Interviewer: What is the target?

Designer: An ABM domain-containing protein from Lactobacillaceae, possibly just one domain of it. ABM domains are small folds of strands and helices. Everything here, structures and binding effects alike, is computed; nothing has been measured.

Interviewer: Here are the sequences we start from, the binder being an antibody Fv.
Target: MTQSTQSLTVVVRLQTTTDHLTAATKVLADLIKPTRANPDCDEFRVLQDTNNQLQFTLIEQWHSIDAVKKHGASDYMQTFMAQKTLLFPVSNSEIVTEYQPQ
Starting heavy and light chains: VH: QVQLVESGGGLIQPGGSLRLSCAVSGFKIFIYDNTWVRQAPGKGLEWVSVIYTSGNTKYADSVVGRFTISRDNSKNTLYLQMNSLRAEDTAVYYCASFRGPFWGFEMEMYWGQGTLVTVSS VL: DIQMTQSPSTLSASVGDRVTITCRASQSVGNELAWYQQKPGKAPKLLIYDASKLMSGVPSRFSGSGSGTEFTLTISSLQPDDFATYYCQQSDDDLRWTFGQGTKVDIK

Computed backbone of the complex, before any changes:
């Protein structure tokens, strides 16, 4: 049966620098409330590596890929994007789904 | 190791029906827009149909009402149901998947190698 | 439907030449235009999207320009790998997608 929407998880890994750590944590914190208020977002977590304080991982659960696209186009994400290259010179993103063992 | 493999092509009489399949490995089709593009022998490219991530579809005027694009996300497979076939539908049919760009993700596009459909008496 | 007209239909060029291909839309498509390369027996390859944005891995000798109804693909210094047929395509999601008729770039 074809489904019109399928949930997914986005994993974002971001690395800041010592000089930018304070600003980087502020901009990440500013994402939390507006992202969690999105009715299509089931989970938004900002995680910091216990062995590397400059490394962050975002765990995001969304109702659909279209929800991810709308989130990325939002005003609050555009504000974050304006600062991202400076504050997080190393970053990557992945789309994943739950592993389904047989 | 992305791979799109079209199948279901062949020789059919005018008025007949065929169902093309595009089996995808290396990525999940539900996060991509999926399209069919055809090319008649010795001719240029012609867009046929698209199914977006939302499930919305669009068709070229030349095929609307006769062709149906669909997908089965659990089988990771795209389909093109072709009814009321005509001689001018003779072509190599390519499937393709594309996504982006959007935050955190670059533009991606992947193609199959095509399957030949010949509509002839 | 939007008509996409390419010129020239064919051209002959030598390695090192600057090659320019134009694409005209029958109505404005903004920046929603893509360029594809196709070699015989192969699937098309997307080179440029949104009129001027290069796909990852496409050599910098390829460039796109234009907006509205007039668009140009330029190869600044033609290489042996560039002899192929090129197609423009309007890519606006609000419109039905249409390819140009193609431009074949042959060795002189």
Where does the antibody sit?

Designer: Numbering runs sequentially along each chain. In the model, the heavy chain does the work. Phe30 and Ile31 in CDR-H1 cover target Gln6, Leu8, Thr97, Ile65 and Ile95. Thr53 and Ser54 in CDR-H2 reach Asp66. In CDR-H3, Phe102 lies on Ile65 and Lys69, Trp103 sits among Val12, Met77, Phe80, Met81 and Lys84, and Phe105 covers Ser93, Glu94 and Ile95. This is our first baseline.

Interviewer: Take heavy-chain S54T/F102R. Would that mutant bind less well than the baseline?

Designer: Ser54 makes a backbone hydrogen bond to target Asp66, and Phe102 rests on Ile65 and Lys69. Yes, much less well, by prediction, so the baseline stays. The model finds no reliable placement for the mutant. Arg102 probably hurts by bringing positive charge towards Lys69, though the two changes aren't separated.

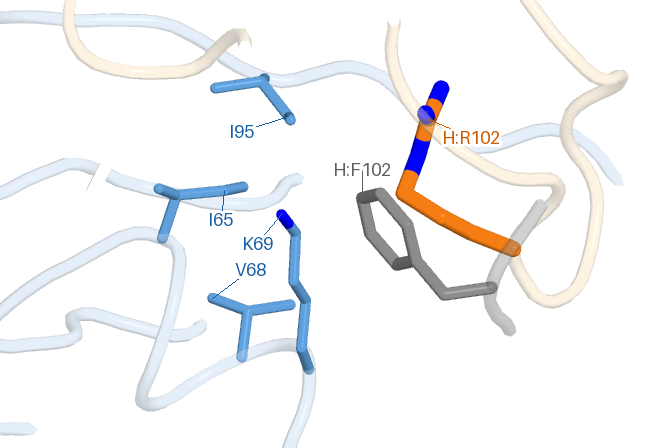
Heavy-chain F102R laid onto the earlier design's pose, old side chain gray and new one orange, with target Ile65, Val68, Lys69 and Ile95 in blue. Only one of the repeated predictions is pictured each time, with dashes for its possible hydrogen bonds; the discussion ignores those that don't recur across predictions.

Interviewer: Next, heavy-chain S54N/G104D. What is the expected affinity change?

Designer: Ser54 has that backbone bond to Asp66, while Gly104, in CDR-H3, only grazes target Ser93. None to speak of is expected, and the baseline is kept. Asn54 preserves the backbone bond and Asp104 gains a hydrogen bond to Ser93, but Trp103 loses Lys84. Gain and loss may cancel.

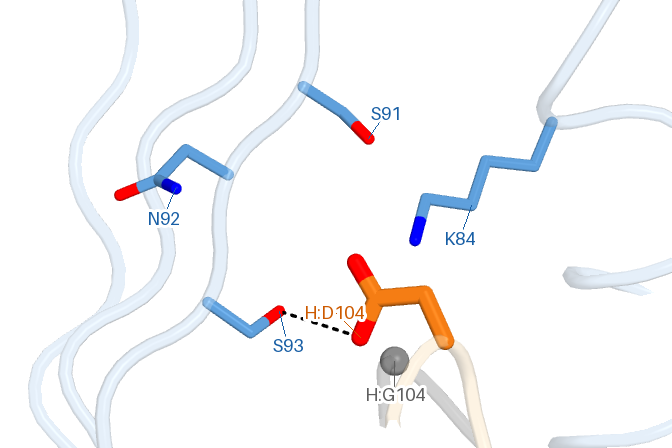
Heavy-chain G104D near target Lys84, Ser91, Asn92 and Ser93.

Interviewer: How would binding shift if the binder took on heavy-chain R99I/F102Q, both in CDR-H3?

Designer: Arg99 has only marginal contact with target Ile95; Phe102 covers Ile65 and Lys69. Binding would probably weaken, and by a lot, so the baseline is unchanged. No dependable interface is modelled. Gln102 is polar where Phe offered a greasy aromatic face to Ile65, a plausible cause, but R99I may contribute.

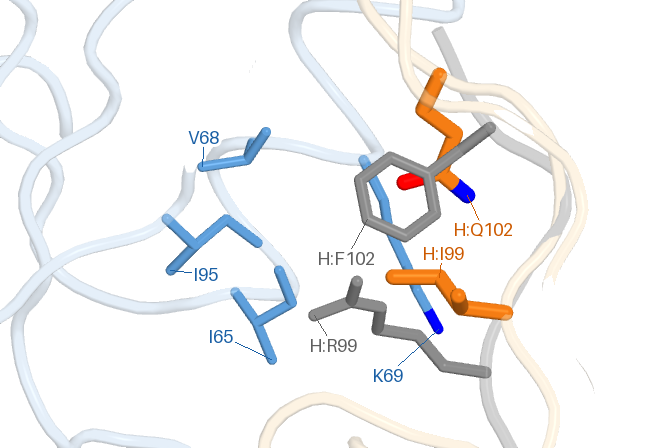
Heavy-chain F102Q and R99I near target Ile65, Val68, Lys69 and Ile95.

Interviewer: Now CDR-H2: heavy-chain T53P/S54D. Increased, decreased or unchanged?

Designer: Thr53 packs against target Ile65 and hydrogen-bonds to Asp66, which Ser54 also holds through its backbone. Decreased, strongly, in the prediction; the baseline stands. The mutant's contacts can't be placed with confidence. Asp54 would put negative charge close to negative Asp66, a likely problem, though T53P could be as much to blame.

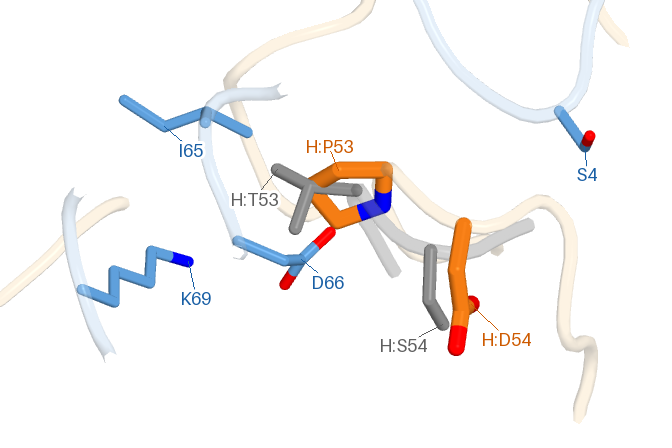
Heavy-chain S54D and T53P laid onto the earlier design's pose, near target Ser4, Ile65, Asp66 and Lys69.

Interviewer: What's the likely effect of heavy-chain G104D/M107Y?

Designer: Gly104 barely meets Ser93, and Met107, also in CDR-H3, has no lasting contact. Likely a gain in binding, a clear one by prediction, so this mutant becomes the baseline. Asp104 now forms a salt bridge with target Lys84 and a hydrogen bond to Ser93. Trp103 shifts, gaining Val10 but leaving Val12, Met81 and Lys84, while framework Ser70 and Arg71 pick up Met1 and Ser4. Opposite charges at 104 and Lys84 probably help. Tyr107 touches nothing steadily, but its share isn't isolated.

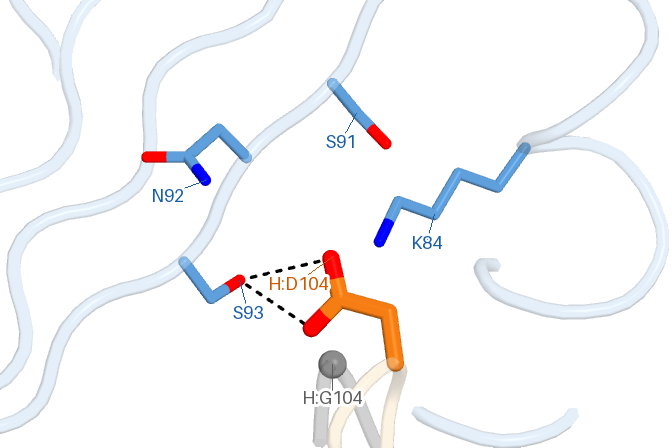
Heavy-chain G104D near target Lys84, Ser91, Asn92 and Ser93.

Interviewer: On that new baseline, does heavy-chain I31T/F105K gain or lose affinity?

Designer: Ile31 packs on target Ile65 and Ile95; Phe105 covers Ser93, Glu94 and Ile95. It loses affinity, heavily, according to the prediction, and isn't carried forward. Thr31 keeps Ile65 but drops Ile95, and Lys105 is left with one side-chain hydrogen bond to the backbone of Ser93. Less hydrophobic cover over Ile95 is the probable reason, even though Phe102 moves onto it.

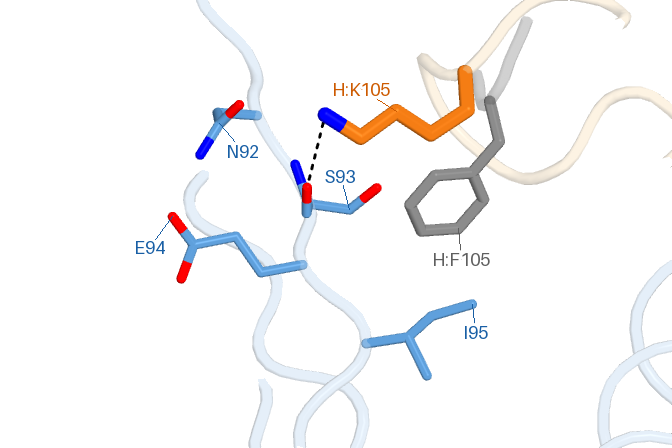
Heavy-chain F105K near target Asn92, Ser93, Glu94 and Ile95.

Interviewer: Would heavy-chain T53R/F102T bind less well than the baseline?

Designer: Thr53 touches Ile65 and hydrogen-bonds to Asp66; Phe102 packs on Ile65 and Lys69. Yes, far less well, as predicted, and the baseline remains. No trustworthy interface emerges. Thr102 is much smaller than Phe, so lost hydrophobic cover is a fair inference, with T53R's part unknown.

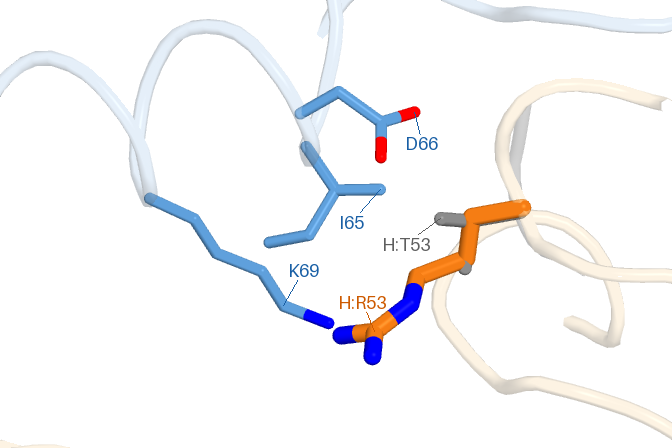
Heavy-chain T53R laid onto the earlier design's pose, near target Ile65, Asp66 and Lys69.

Interviewer: What affinity change is expected for heavy-chain I31F/F105Q?

Designer: Ile31 contacts Ile65 and Ile95, and Phe105 contacts Ser93, Glu94 and Ile95. A large decrease is expected; the baseline holds. The modelled contacts are too uncertain to read. Gln105 swaps an aromatic ring for a polar chain beside Ile95, which may matter most, but Phe31 can't be cleared.

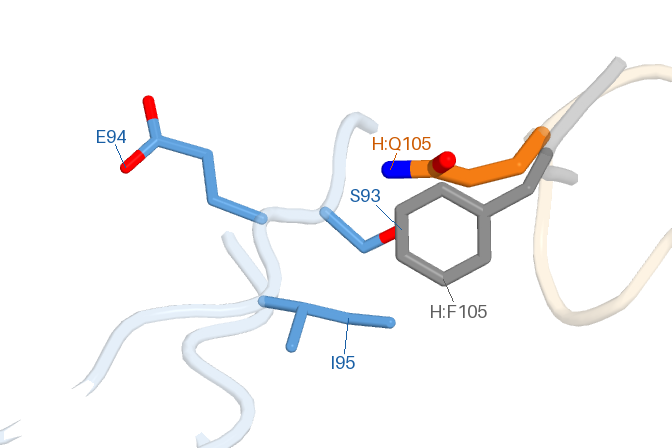
Heavy-chain F105Q near target Ser93, Glu94 and Ile95.

Interviewer: How would binding shift with two lysines, heavy-chain W103K/F105K?

Designer: In this baseline Trp103 packs on target Val10, Glu60, Val68, His71, Gly72 and Met77, and Phe105 on Ser93, Glu94 and Ile95. It would likely weaken greatly, so the mutant is dropped. Neither lysine has a pose to rely on. Two aromatic anchors disappear together, probably more than any attraction to Glu60 or Glu94 can repay.

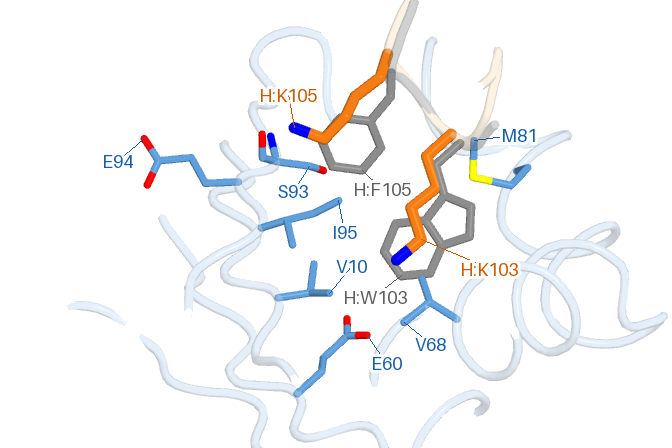
Heavy-chain W103K and F105K laid onto the earlier design's pose, near target Val10, Glu60, Val68, Met81, Ser93, Glu94 and Ile95.

Interviewer: Classify heavy-chain W103Y with light-chain D94S: increased, decreased or unchanged?

Designer: Trp103 has the broad contacts I just listed; light-chain Asp94, in CDR-L3, has none that last. Increased, plainly, in the prediction, and this is the new baseline. Tyr103 keeps every one of those contacts, adds Val12, and hydrogen-bonds to Glu60 and His71. A ring that also carries a polar group seems to suit this mixed pocket. Light-chain Ser94 still touches nothing steadily, though its effect isn't tested alone.

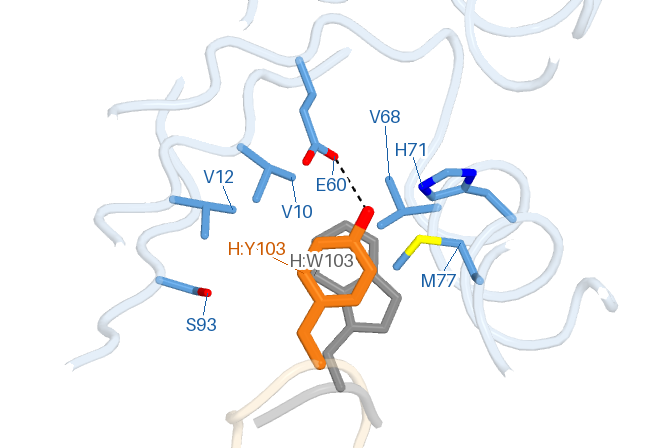
Heavy-chain W103Y near target Val10, Val12, Glu60, Val68, His71, Met77 and Ser93.

Interviewer: What's the likely effect of heavy-chain G100E/Y103R?

Designer: Gly100, in CDR-H3, has no steady contact. Tyr103 has the wide packing and the bonds to Glu60 and His71. Likely a gain in binding, again a clear one by prediction, and the mutant becomes the baseline. Arg103 forms a salt bridge with target Glu60 and packs on Gly72 and Met77, giving up the other contacts. Charge pairing probably outweighs the lost packing. Glu100 gains no steady contact, so any role it has is unexplained.

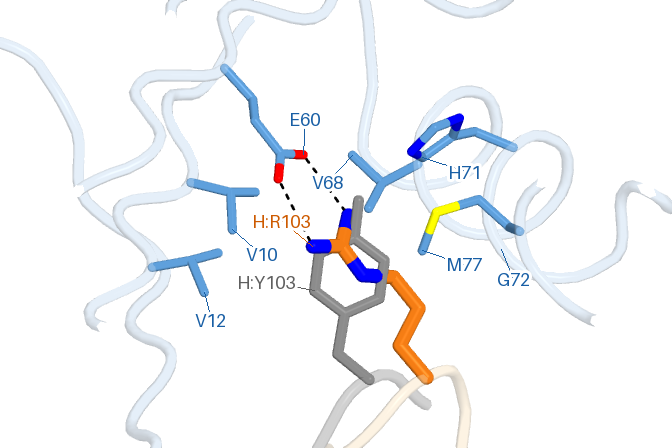
Heavy-chain Y103R near target Val10, Val12, Glu60, Val68, His71, Gly72 and Met77.

Interviewer: Does heavy-chain T53K/D104R gain or lose affinity?

Designer: Thr53 serves Ile65 and Asp66; Asp104 holds Lys84 and Ser93. It loses affinity, and badly, in the prediction, leaving the baseline as it is. The model gives no firm contacts. Arg104 would face Lys84 with like charge, a likely cause, though T53K came along too.

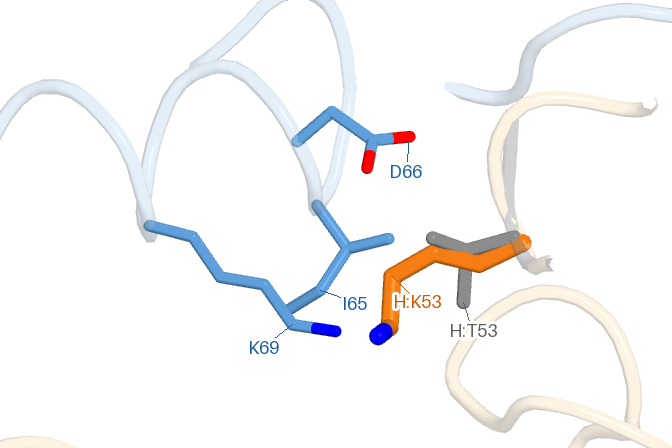
Heavy-chain T53K laid onto the earlier design's pose, near target Ile65, Asp66 and Lys69.

Interviewer: Would heavy-chain F30D/F105Q bind less well than the baseline?

Designer: Phe30 packs on target Gln6, Leu8 and Thr97, and Phe105 on Ser93, Glu94 and Ile95. Yes, much less well, the prediction says, so nothing is carried forward. No settled interface appears. Both changes replace aromatic rings with polar groups near Leu8 and Ile95, and either could be responsible.

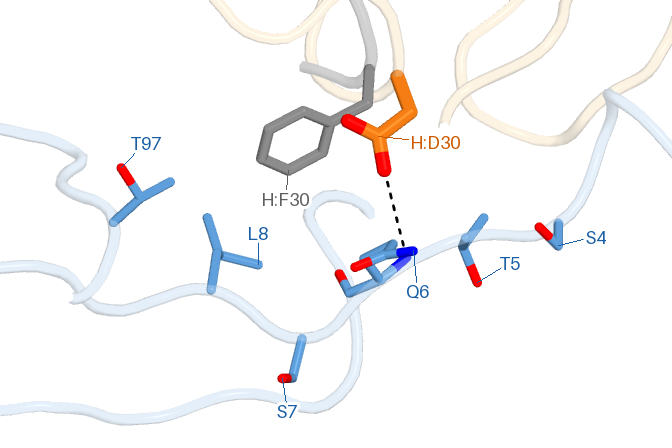
Heavy-chain F30D near target Ser4, Thr5, Gln6, Ser7, Leu8 and Thr97.

Interviewer: And the expected affinity change for heavy-chain I31P/D104P?

Designer: Ile31 packs on Ile65 and Ile95; Asp104 has its salt bridge with Lys84 and hydrogen bond to Ser93. A sharp decrease is expected, and the baseline survives. The mutant's contacts are unresolved. Pro104 has no charge to offer Lys84, which probably costs binding, but I31P is mixed in.

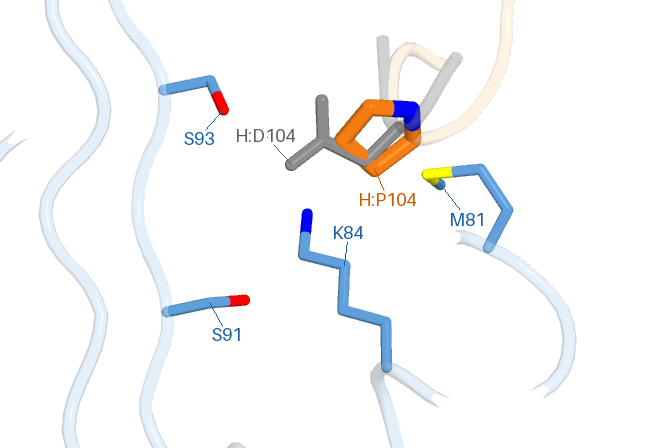
Heavy-chain D104P laid onto the earlier design's pose, near target Met81, Lys84, Ser91 and Ser93.

Interviewer: How would binding shift with the gentler heavy-chain F102L/F105Y?

Designer: Phe102 now packs on Ile65, Val68 and Lys69; Phe105 still covers Ser93, Glu94 and Ile95. It would probably weaken, again by a large margin, so the baseline stays. Leu102 retains all three contacts. Tyr105 loses Ser93 but hydrogen-bonds to the backbone of Ile95. Elsewhere, Ile31 lets go of Ile95, and Arg103 of Gly72 and Met77. That lost packing may contribute, but the contacts don't fully explain so large a drop.

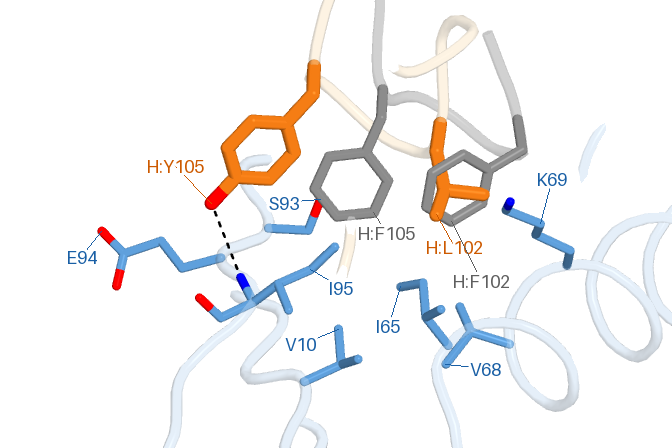
Heavy-chain F102L and F105Y near target Val10, Ile65, Val68, Lys69, Ser93, Glu94 and Ile95.

Interviewer: So which design finishes best?

Designer: The one carrying heavy-chain G100E, W103R, G104D and M107Y plus light-chain D94S. It is predicted to bind far better than the start, with a confidently modelled interface.
Final heavy and light chains: VH: QVQLVESGGGLIQPGGSLRLSCAVSGFKIFIYDNTWVRQAPGKGLEWVSVIYTSGNTKYADSVVGRFTISRDNSKNTLYLQMNSLRAEDTAVYYCASFREPFRDFEYEMYWGQGTLVTVSS VL: DIQMTQSPSTLSASVGDRVTITCRASQSVGNELAWYQQKPGKAPKLLIYDASKLMSGVPSRFSGSGSGTEFTLTISSLQPDDFATYYCQQSDDSLRWTFGQGTKVDIK

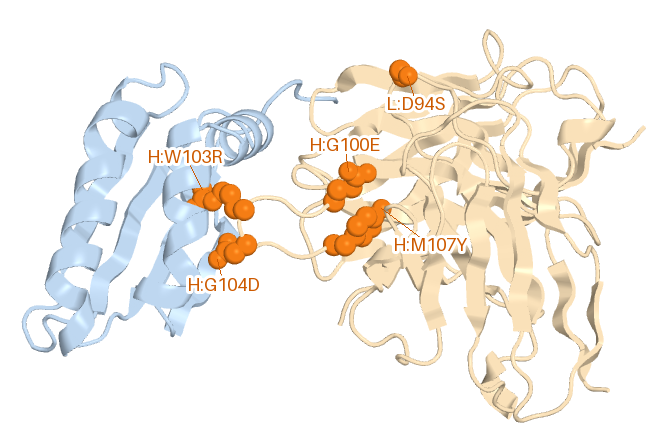
The whole final complex, target pale blue and binder pale orange, with the side chains that differ from the start shown as orange spheres.

Interviewer: What does this target want from a binder?

Designer: The predictions favor a heavy chain that mixes greasy anchors with well-placed charge. Keep Phe at 102 for Ile65, Val68 and Lys69, and Phe at 105 for Ser93, Glu94 and Ile95; every replacement tried at either does far worse, though always alongside another change. Phe30 over Leu8 and Ile31 between Ile65 and Ile95 look worth keeping, with the same doubt.

At 104, Asp suits Lys84 and Ser93; avoid Arg or Pro there. At 103, facing Glu60, Tyr improves on Trp and Arg on Tyr, each with a partner change, while Lys was tried only together with the loss of Phe105. In CDR-H2, keep Thr53 by Ile65 and Asp66. Position 54 bonds through its backbone and seems to tolerate Asn, but Asp beside Asp66 looks risky.